How does a small helical protein grip a surface where arginines and lysines lie beside methionine, leucine and isoleucine? Charged groups need partners or water, while hydrocarbon prefers to be buried, and a binder has to accommodate both. That was the problem posed by an HD domain-containing protein from Eubacteriales Family XIII. Incertae Sedis.

The target sequence was: MQIDKEKQQELFAKYNTPEHVQRHCNEVARVSVLIAESLIAKGFQINVKELRGAALVHDVLRTEKDHDKLGAEVLMDMKLPHEADLVRRHMIYHPFNCAEKFQEIDILCLADRLVKEDCYVGLDERMQYLIDKPGKTQERTARILKAKAHTQEIIYELEEVLGVTLDELCRKV

We started from this 76-residue minibinder: QGLEELEAYIASSSDEQQAIYEQAFEEFLDDYAENYFSDFLQSYGEDISFSALEHEYDRVEEEAAEEFLAQLLASQ

Here is the predicted structure of the unmutated complex.
């Protein structure tokens, strides 16, 4: 019915998900829920249960090629088609909806761009982390910087809707 | 896991040898990843998500660790 922490742990054990991936999923879920609840307070229609469930397990098969499709198949077999759709789309989702029309997929993908490992770090640090990964090239760096600029514009729009910065909302104290 | 096995092998070495292996793996991984992502970016064009990019790094690091360890053991 719903993916809670108990079901998440069962799936991680079944698919031998690495511990660092597990911690990443937990933080992405935390950030996703914070954004979703703030949007709901502004009158948006967001299914927090489905979003949280998808976020908790979105990388369950991260060690496999095409893990988005494989993870979606697992969730379809569990009769969770909405969560499956979010997981299926999270690796190739573009472009973002405008902030006034933000949906669960926009929230999930944005949260993934704000979380490094198990910690919300914000867009700049998250993007620099990816830029600094082994095998750096000018082409890879340019693609990351282009996506960063686009994501930054979406963040500005979202913060206008929310009335608070994402750092104020999401960074742990 | 290939990275876990490599780390255990390196940890069994003297402090001096650990530093040598760690530097050698860093250089091996950098070359391995550059070659991999040259092909990967051709396949996905400009529309890749960051989740997809980071996912490929996890997989590439594990594969590189397995290959590097195999080469170390073969040189014994």
């Amino acid at each position: 019915m719903q993916i809670d922490k108990e079901k998440q742990q069962e799936l991680f054990a079944k698919y031998n998900t690495p511990e660092h991936v597990q911690r990443h999923c937990n933080e992405v879920a935390r950030v996703s829920v914070l954004i979703a609840e703030s949007l709901i307070a502004k009158g948006f229609q967001i299914n927090v249960k489905e979003l949280r469930g998808a976020a908790l397990v979105h990388d369950v098969l991260r060690t496999e090629k095409d893990h988005d499709k494989l993870g979606a198949e697992v969730l379809m077999d569990m009769k969770l088609p909405h969560e499956a759709d979010l997981v299926r789309r999270h690796m190739i989702y573009h472009p973002f909806n405008c902030a006034e029309k933000f949906q669960e997929i926009d929230i999930l993908c944005l949260a993934d761009r704000l979380v490094k490992e198990d910690c919300y770090v914000g867009l700049d640090e998250r993007m620099q982390y990816l830029i600094d990964k082994p095998g750096k090239t000018q082409e890879r760096t340019a693609r990351i910087l282009k996506a960063k600029a686009h994501t930054q514009e979406i963040i500005y729009e979202l913060e206008e809707v929310l009335g608070v910065t994402l750092d104020e909302l999401c960074r742990k104290v | 896991q290939g990275l876990e096995e490599l780390e255990a092998y390196i940890a069994s070495s003297s402090d001096e040898q650990q530093a040598i292996y760690e530097q050698a793996f860093e250089e091996f991984l950098d070359d391995y990843a550059e070659n991999y992502f040259s092909d990967f970016l051709q396949s996905y064009g400009e529309d890749i998500s960051f989740s997809a990019l980071e996912h490929e790094y996890d997989r590439v690091e594990e594969e590189a660790a397995e290959e590097f360890l195999a080469q170390l053991l073969a040189s014994q």

Every structure and binding effect here was computed, and none has been tested experimentally. Each trial mutated the best design so far, which I'll call the parent.

The first trial combined D30I, Y44K and H55N. Asp30 had hydrogen-bonded to the backbone of target Gly135, while Tyr44 had no steady partner. His55 had packed against target Arg62, His67 and Met91, hydrogen-bonding to His67 and the Arg62 and Glu64 backbones. Taken together, the mutations appeared to disfavor predicted binding. No reliable pose emerged, so losing the well-connected histidine ring was only a suspect.

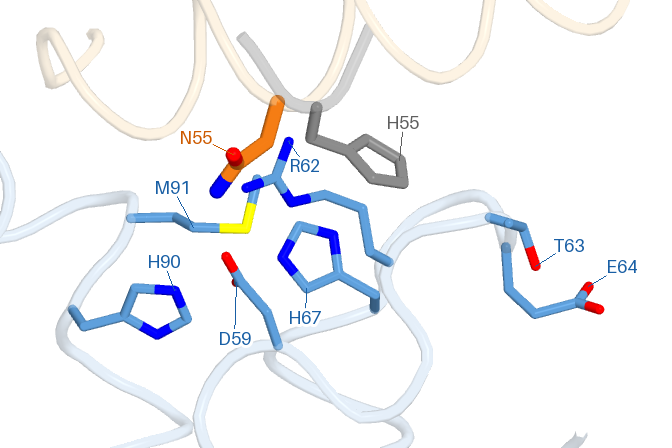
H55N near target Arg62, Glu64, His67 and Met91, with the old side chain gray, the new one orange and target residues blue. The close-ups each come from a single predicted structure, whose polar contacts are dashed; the discussion ignores those that don't recur across predictions.

Next came A33P, in the binder's second helix, where alanine had rested on target Pro134. The variant was predicted to bind less strongly than the parent. Its placement was uncertain, but proline lacks the backbone NH that a helix needs and probably disturbed this one.

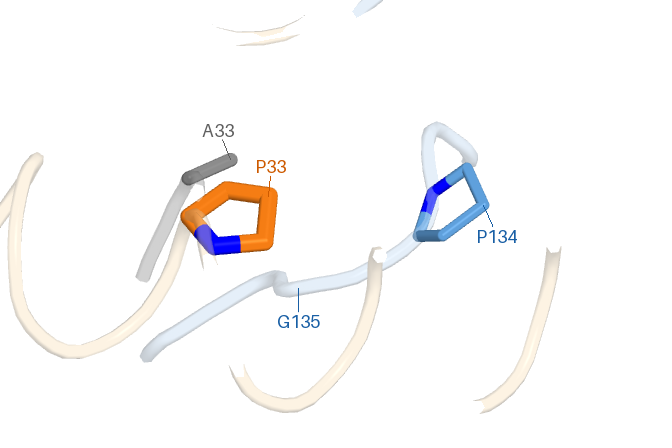
A33P beside target Pro134 and Gly135.

A52I enlarged a third-helix alanine that had touched target Met91. With this mutation, modeled affinity was preserved. Isoleucine met the same methionine, so the added bulk apparently found little more to bury. We kept the parent.

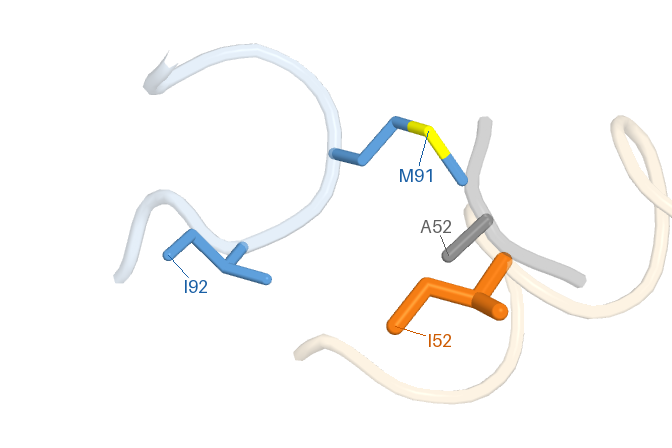
A52I beside target Met91 and Ile92.

The fourth trial paired D30S with E34K. Asp30 had its hydrogen bond to target Gly135, and Glu34 lay against target Gly135 and Thr137. Following these mutations, the binder was expected to hold about as tightly as before. Serine merely grazed the loop, while lysine packed where glutamate had, suggesting that neither acid was essential. Neither mutation was retained.

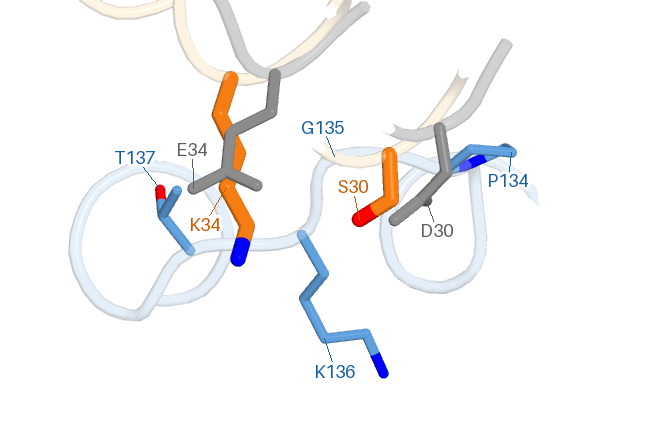
D30S and E34K along the target loop from Pro134 to Thr137.

Then came E34D, L41N and H55P. Besides the loop contacts of Glu34 and the network around His55, this involved Leu41, which had packed on target Glu139, Arg140 and Arg143. The computed verdict was an impaired binder. There was no dependable pose to inspect, though a proline in the third helix and a polar replacement for leucine were both plausible liabilities.

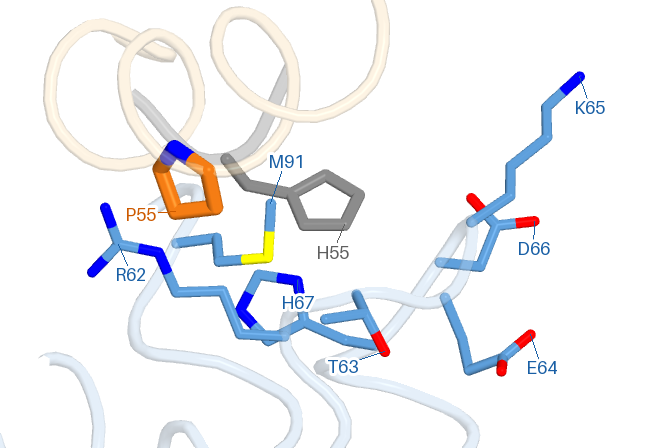
H55P near target Arg62, Glu64, His67 and Met91.

E46D shortened a second-helix acid that had formed a salt bridge with target Lys146. The prediction was that affinity would stay put. Aspartate paired with target Arg143 instead, apparently trading one positive partner for another, and the parent stood.

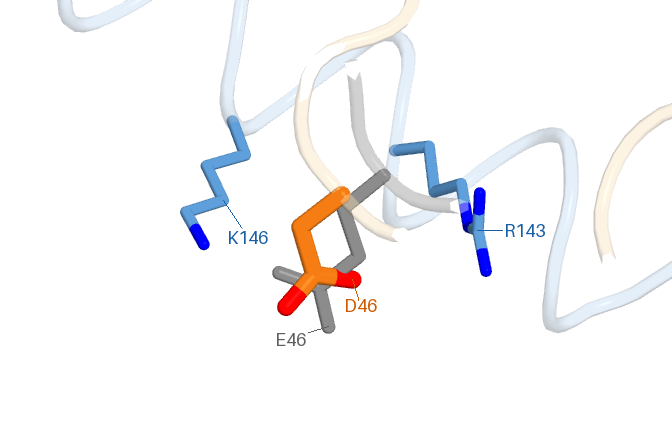
E46D with target Arg143 and Lys146.

A33M returned to the alanine on target Pro134. Taken on its own, it appeared binding-neutral in the model and was not kept. Methionine still packed on Pro134, which suggested that proline's trouble at this position had been backbone geometry rather than size.

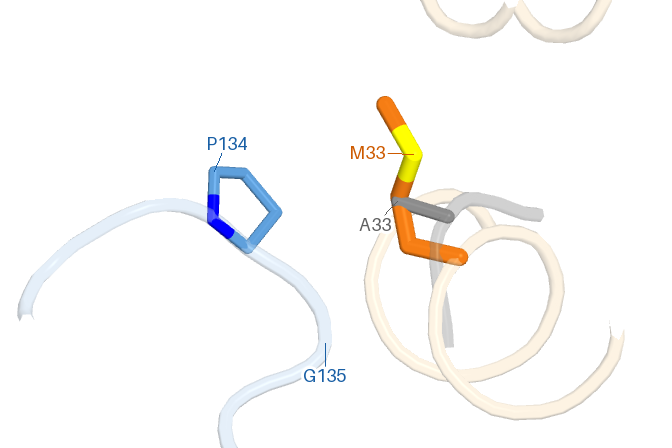
A33M beside target Pro134 and Gly135.

The eighth trial joined L29V, at a leucine packed on target Pro134, with E46K, at the glutamate paired with target Lys146. This variant was predicted to bind far less strongly than the parent. No trustworthy complex formed. Lysine may have been repelled by target Arg143 and Lys146, but valine is shorter than leucine and less suited to helices, so either could have contributed.

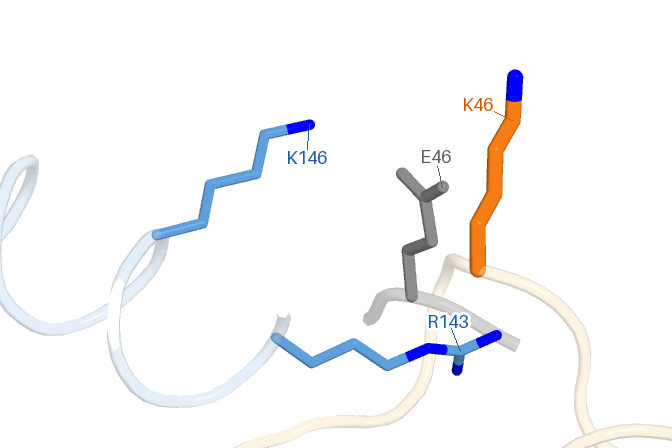
E46K with target Arg143 and Lys146.

Q1F, E46F and D47A followed. Binder Gln1 had made no lasting contact, Glu46 had its salt bridge, and Asp47 had leaned on target His94. Where these mutations were made, computed affinity slipped. The pose was again unresolved. Removing acids near a basic patch might explain that, consistent with aspartate's tolerance at 46, but no mutation was isolated.

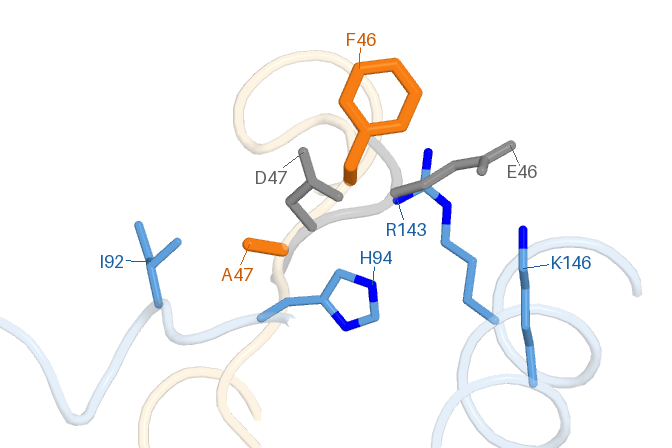
E46F and D47A near target Ile92, His94, Arg143 and Lys146.

Y57I and D58E changed neighbors in the third helix. Tyr57 had packed on target Lys133, Pro134 and Arg140, hydrogen-bonding to the latter two, and Asp58 had formed a salt bridge with target Arg62. Following these mutations, the binder was predicted to bind more tightly, and it became the parent. Isoleucine gave up the hydrogen bonds and packed on target Leu130, Lys133 and Arg140, while glutamate kept the bridge. Binder Phe37 also settled onto Arg140. Lysine and arginine have hydrocarbon stems that may suit a compact aliphatic neighbor, though glutamate's longer reach could equally have helped.

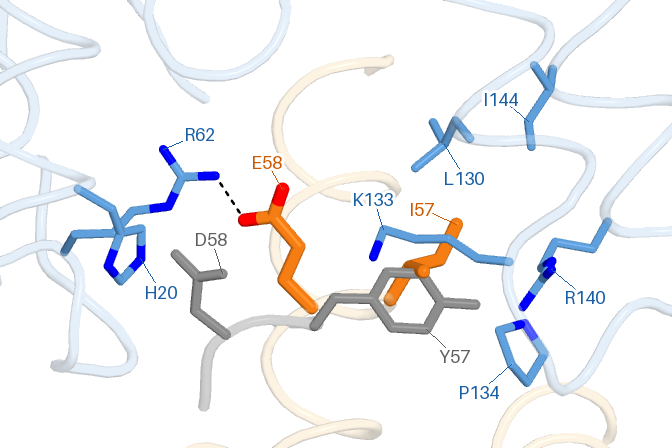
Y57I and D58E among target Arg62, Leu130, Lys133, Pro134 and Arg140.

S51E came next, early in the third helix. In this parent, Ser51 had touched target Met91 and hydrogen-bonded to the backbone of target His90. The modeled verdict was an improved binder, which we carried forward. Glutamate stayed against Met91 and formed a salt bridge with target Arg113. It also approached target Asp112, a like charge, but the attraction presumably outweighed the repulsion.

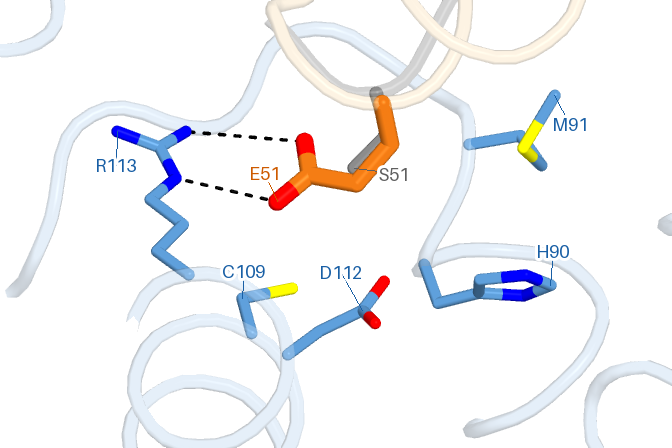
S51E among target His90, Met91, Asp112 and Arg113.

The twelfth trial combined E34K, L41M and H55Y. By then, Glu34 only brushed the target loop, Leu41 packed on target Glu139 and Arg140, and His55 sat against target Arg62, His67 and Met91, hydrogen-bonding to the first two. With this set, affinity was predicted to increase, and all three entered the parent. Lysine touched target Gly135, and methionine extended the packing to target Arg143. Tyrosine preserved histidine's packing and hydrogen-bonded to the backbone of target Glu64. The earlier neutral result with E34K hinted that the flexible methionine or the larger ring mattered more, but their shares remained unknown.

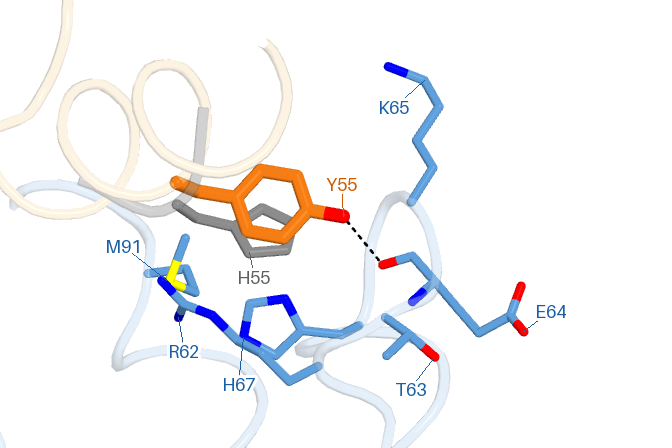
H55Y near target Arg62, Glu64, His67 and Met91.

L29Q and E61Y altered a binder leucine on target Pro134 and a binder glutamate that had a salt bridge with target Lys133. Taken together, they appeared to disfavor modeled binding and were dropped. Both new residues packed on Pro134, but that bridge was gone, as was the backbone hydrogen bond from binder Gly45 to target Arg143. The lost charge pair or the polar replacement for leucine could have been responsible.

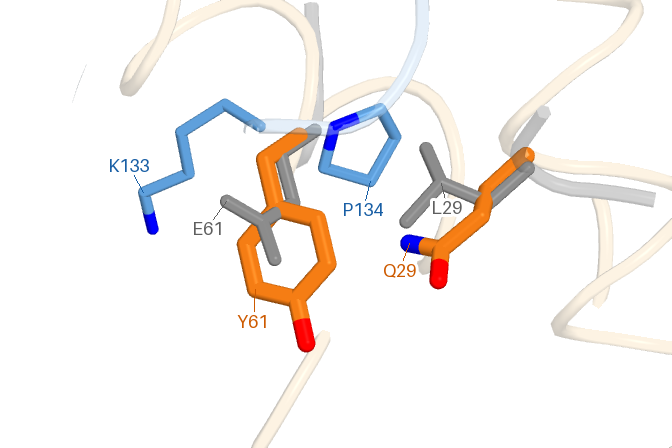
L29Q and E61Y beside target Lys133 and Pro134.

F50I changed the start of the third helix, where phenylalanine had packed among target Arg113, Met127, Leu130 and Ala147. The variant was predicted to bind more strongly and replaced the parent. Isoleucine kept those partners except Leu130, which binder Ile57 also stopped touching. The contacts alone did not explain the gain; perhaps the smaller side chain fitted with less strain.

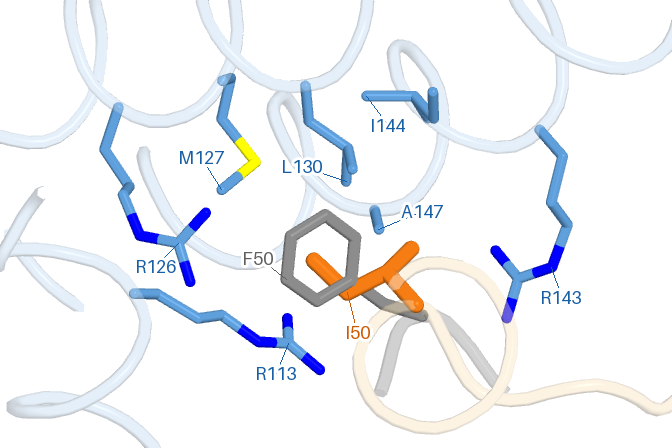
F50I among target Arg113, Met127, Leu130 and Ala147.

K34R exchanged one positive residue for another where the binder touched target Gly135. Computed affinity was preserved, and lysine stayed. Arginine made the same contact, apparently finding no partner for its guanidinium group.

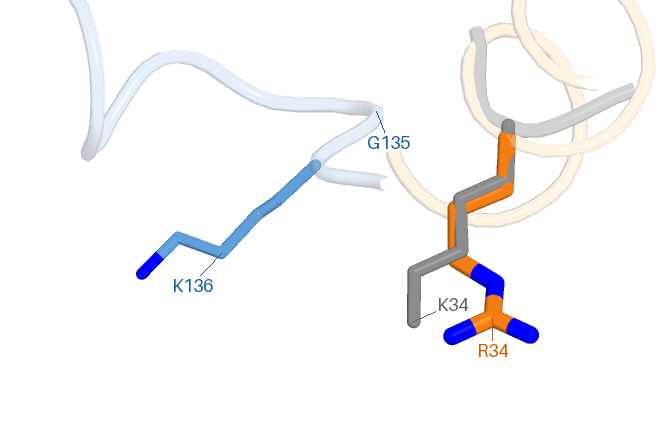
K34R beside target Gly135 and Lys136.

A52R revisited the alanine that now barely reached target Met91. Following this mutation, the binder was expected to bind about as tightly as the parent, so it was not adopted. Arginine packed on Met91 and formed a salt bridge with target Asp68. Shedding water and immobilizing a long side chain may have cost as much as those contacts returned.

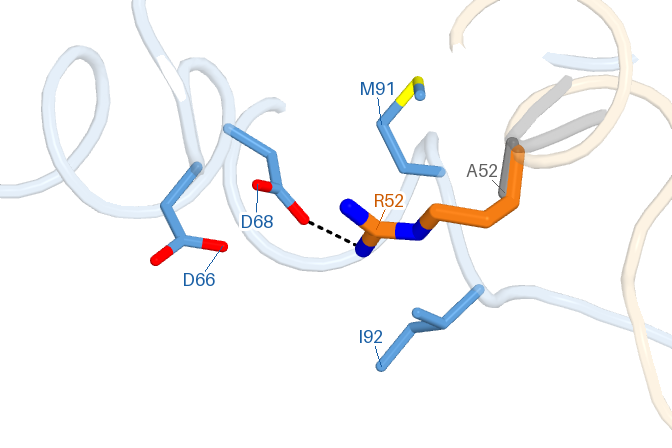
A52R near target Asp68 and Met91.

The best design therefore carried E34K, L41M, F50I, S51E, H55Y, Y57I and D58E. Its predicted binding was far better than the starting design's, and its interface was modeled with confidence.

Its sequence was: QGLEELEAYIASSSDEQQAIYEQAFEEFLDDYAKNYFSDFMQSYGEDISIEALEYEIERVEEEAAEEFLAQLLASQ

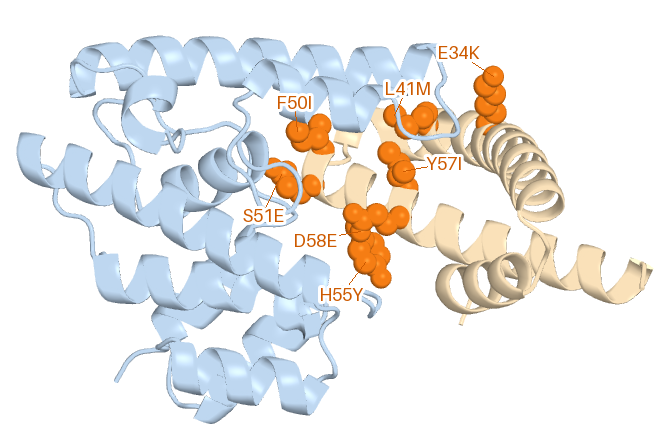
The final complex, with the target pale blue, the binder pale orange and side chains that differ from the start as orange spheres.

So what did this target want? The predictions favored an interface carried largely by the binder's third helix. Isoleucine suited position 50, against target Arg113, Met127 and Ala147, with aliphatic residues at 53 and 57 along target Arg140. Acids at 51, 54 and 58 met target Arg113, Arg126 and Arg62, and a ring capable of hydrogen bonding at 55 lay against target His67 and Met91. From the second helix, hydrophobic residues at 29, 37 and 41 covered target Pro134 and the stretch from Glu139 to Arg143. Binder positions 34 and 52 were permissive, and extra contacts at 52 brought no predicted benefit.

The predictions argued against proline within these helices. More tentatively, since the mutations came in groups, they also disfavored removing the acids at 46 and 61, which faced positive target residues, or giving up a large hydrophobic side chain at 29 or 41 or the ring at 55.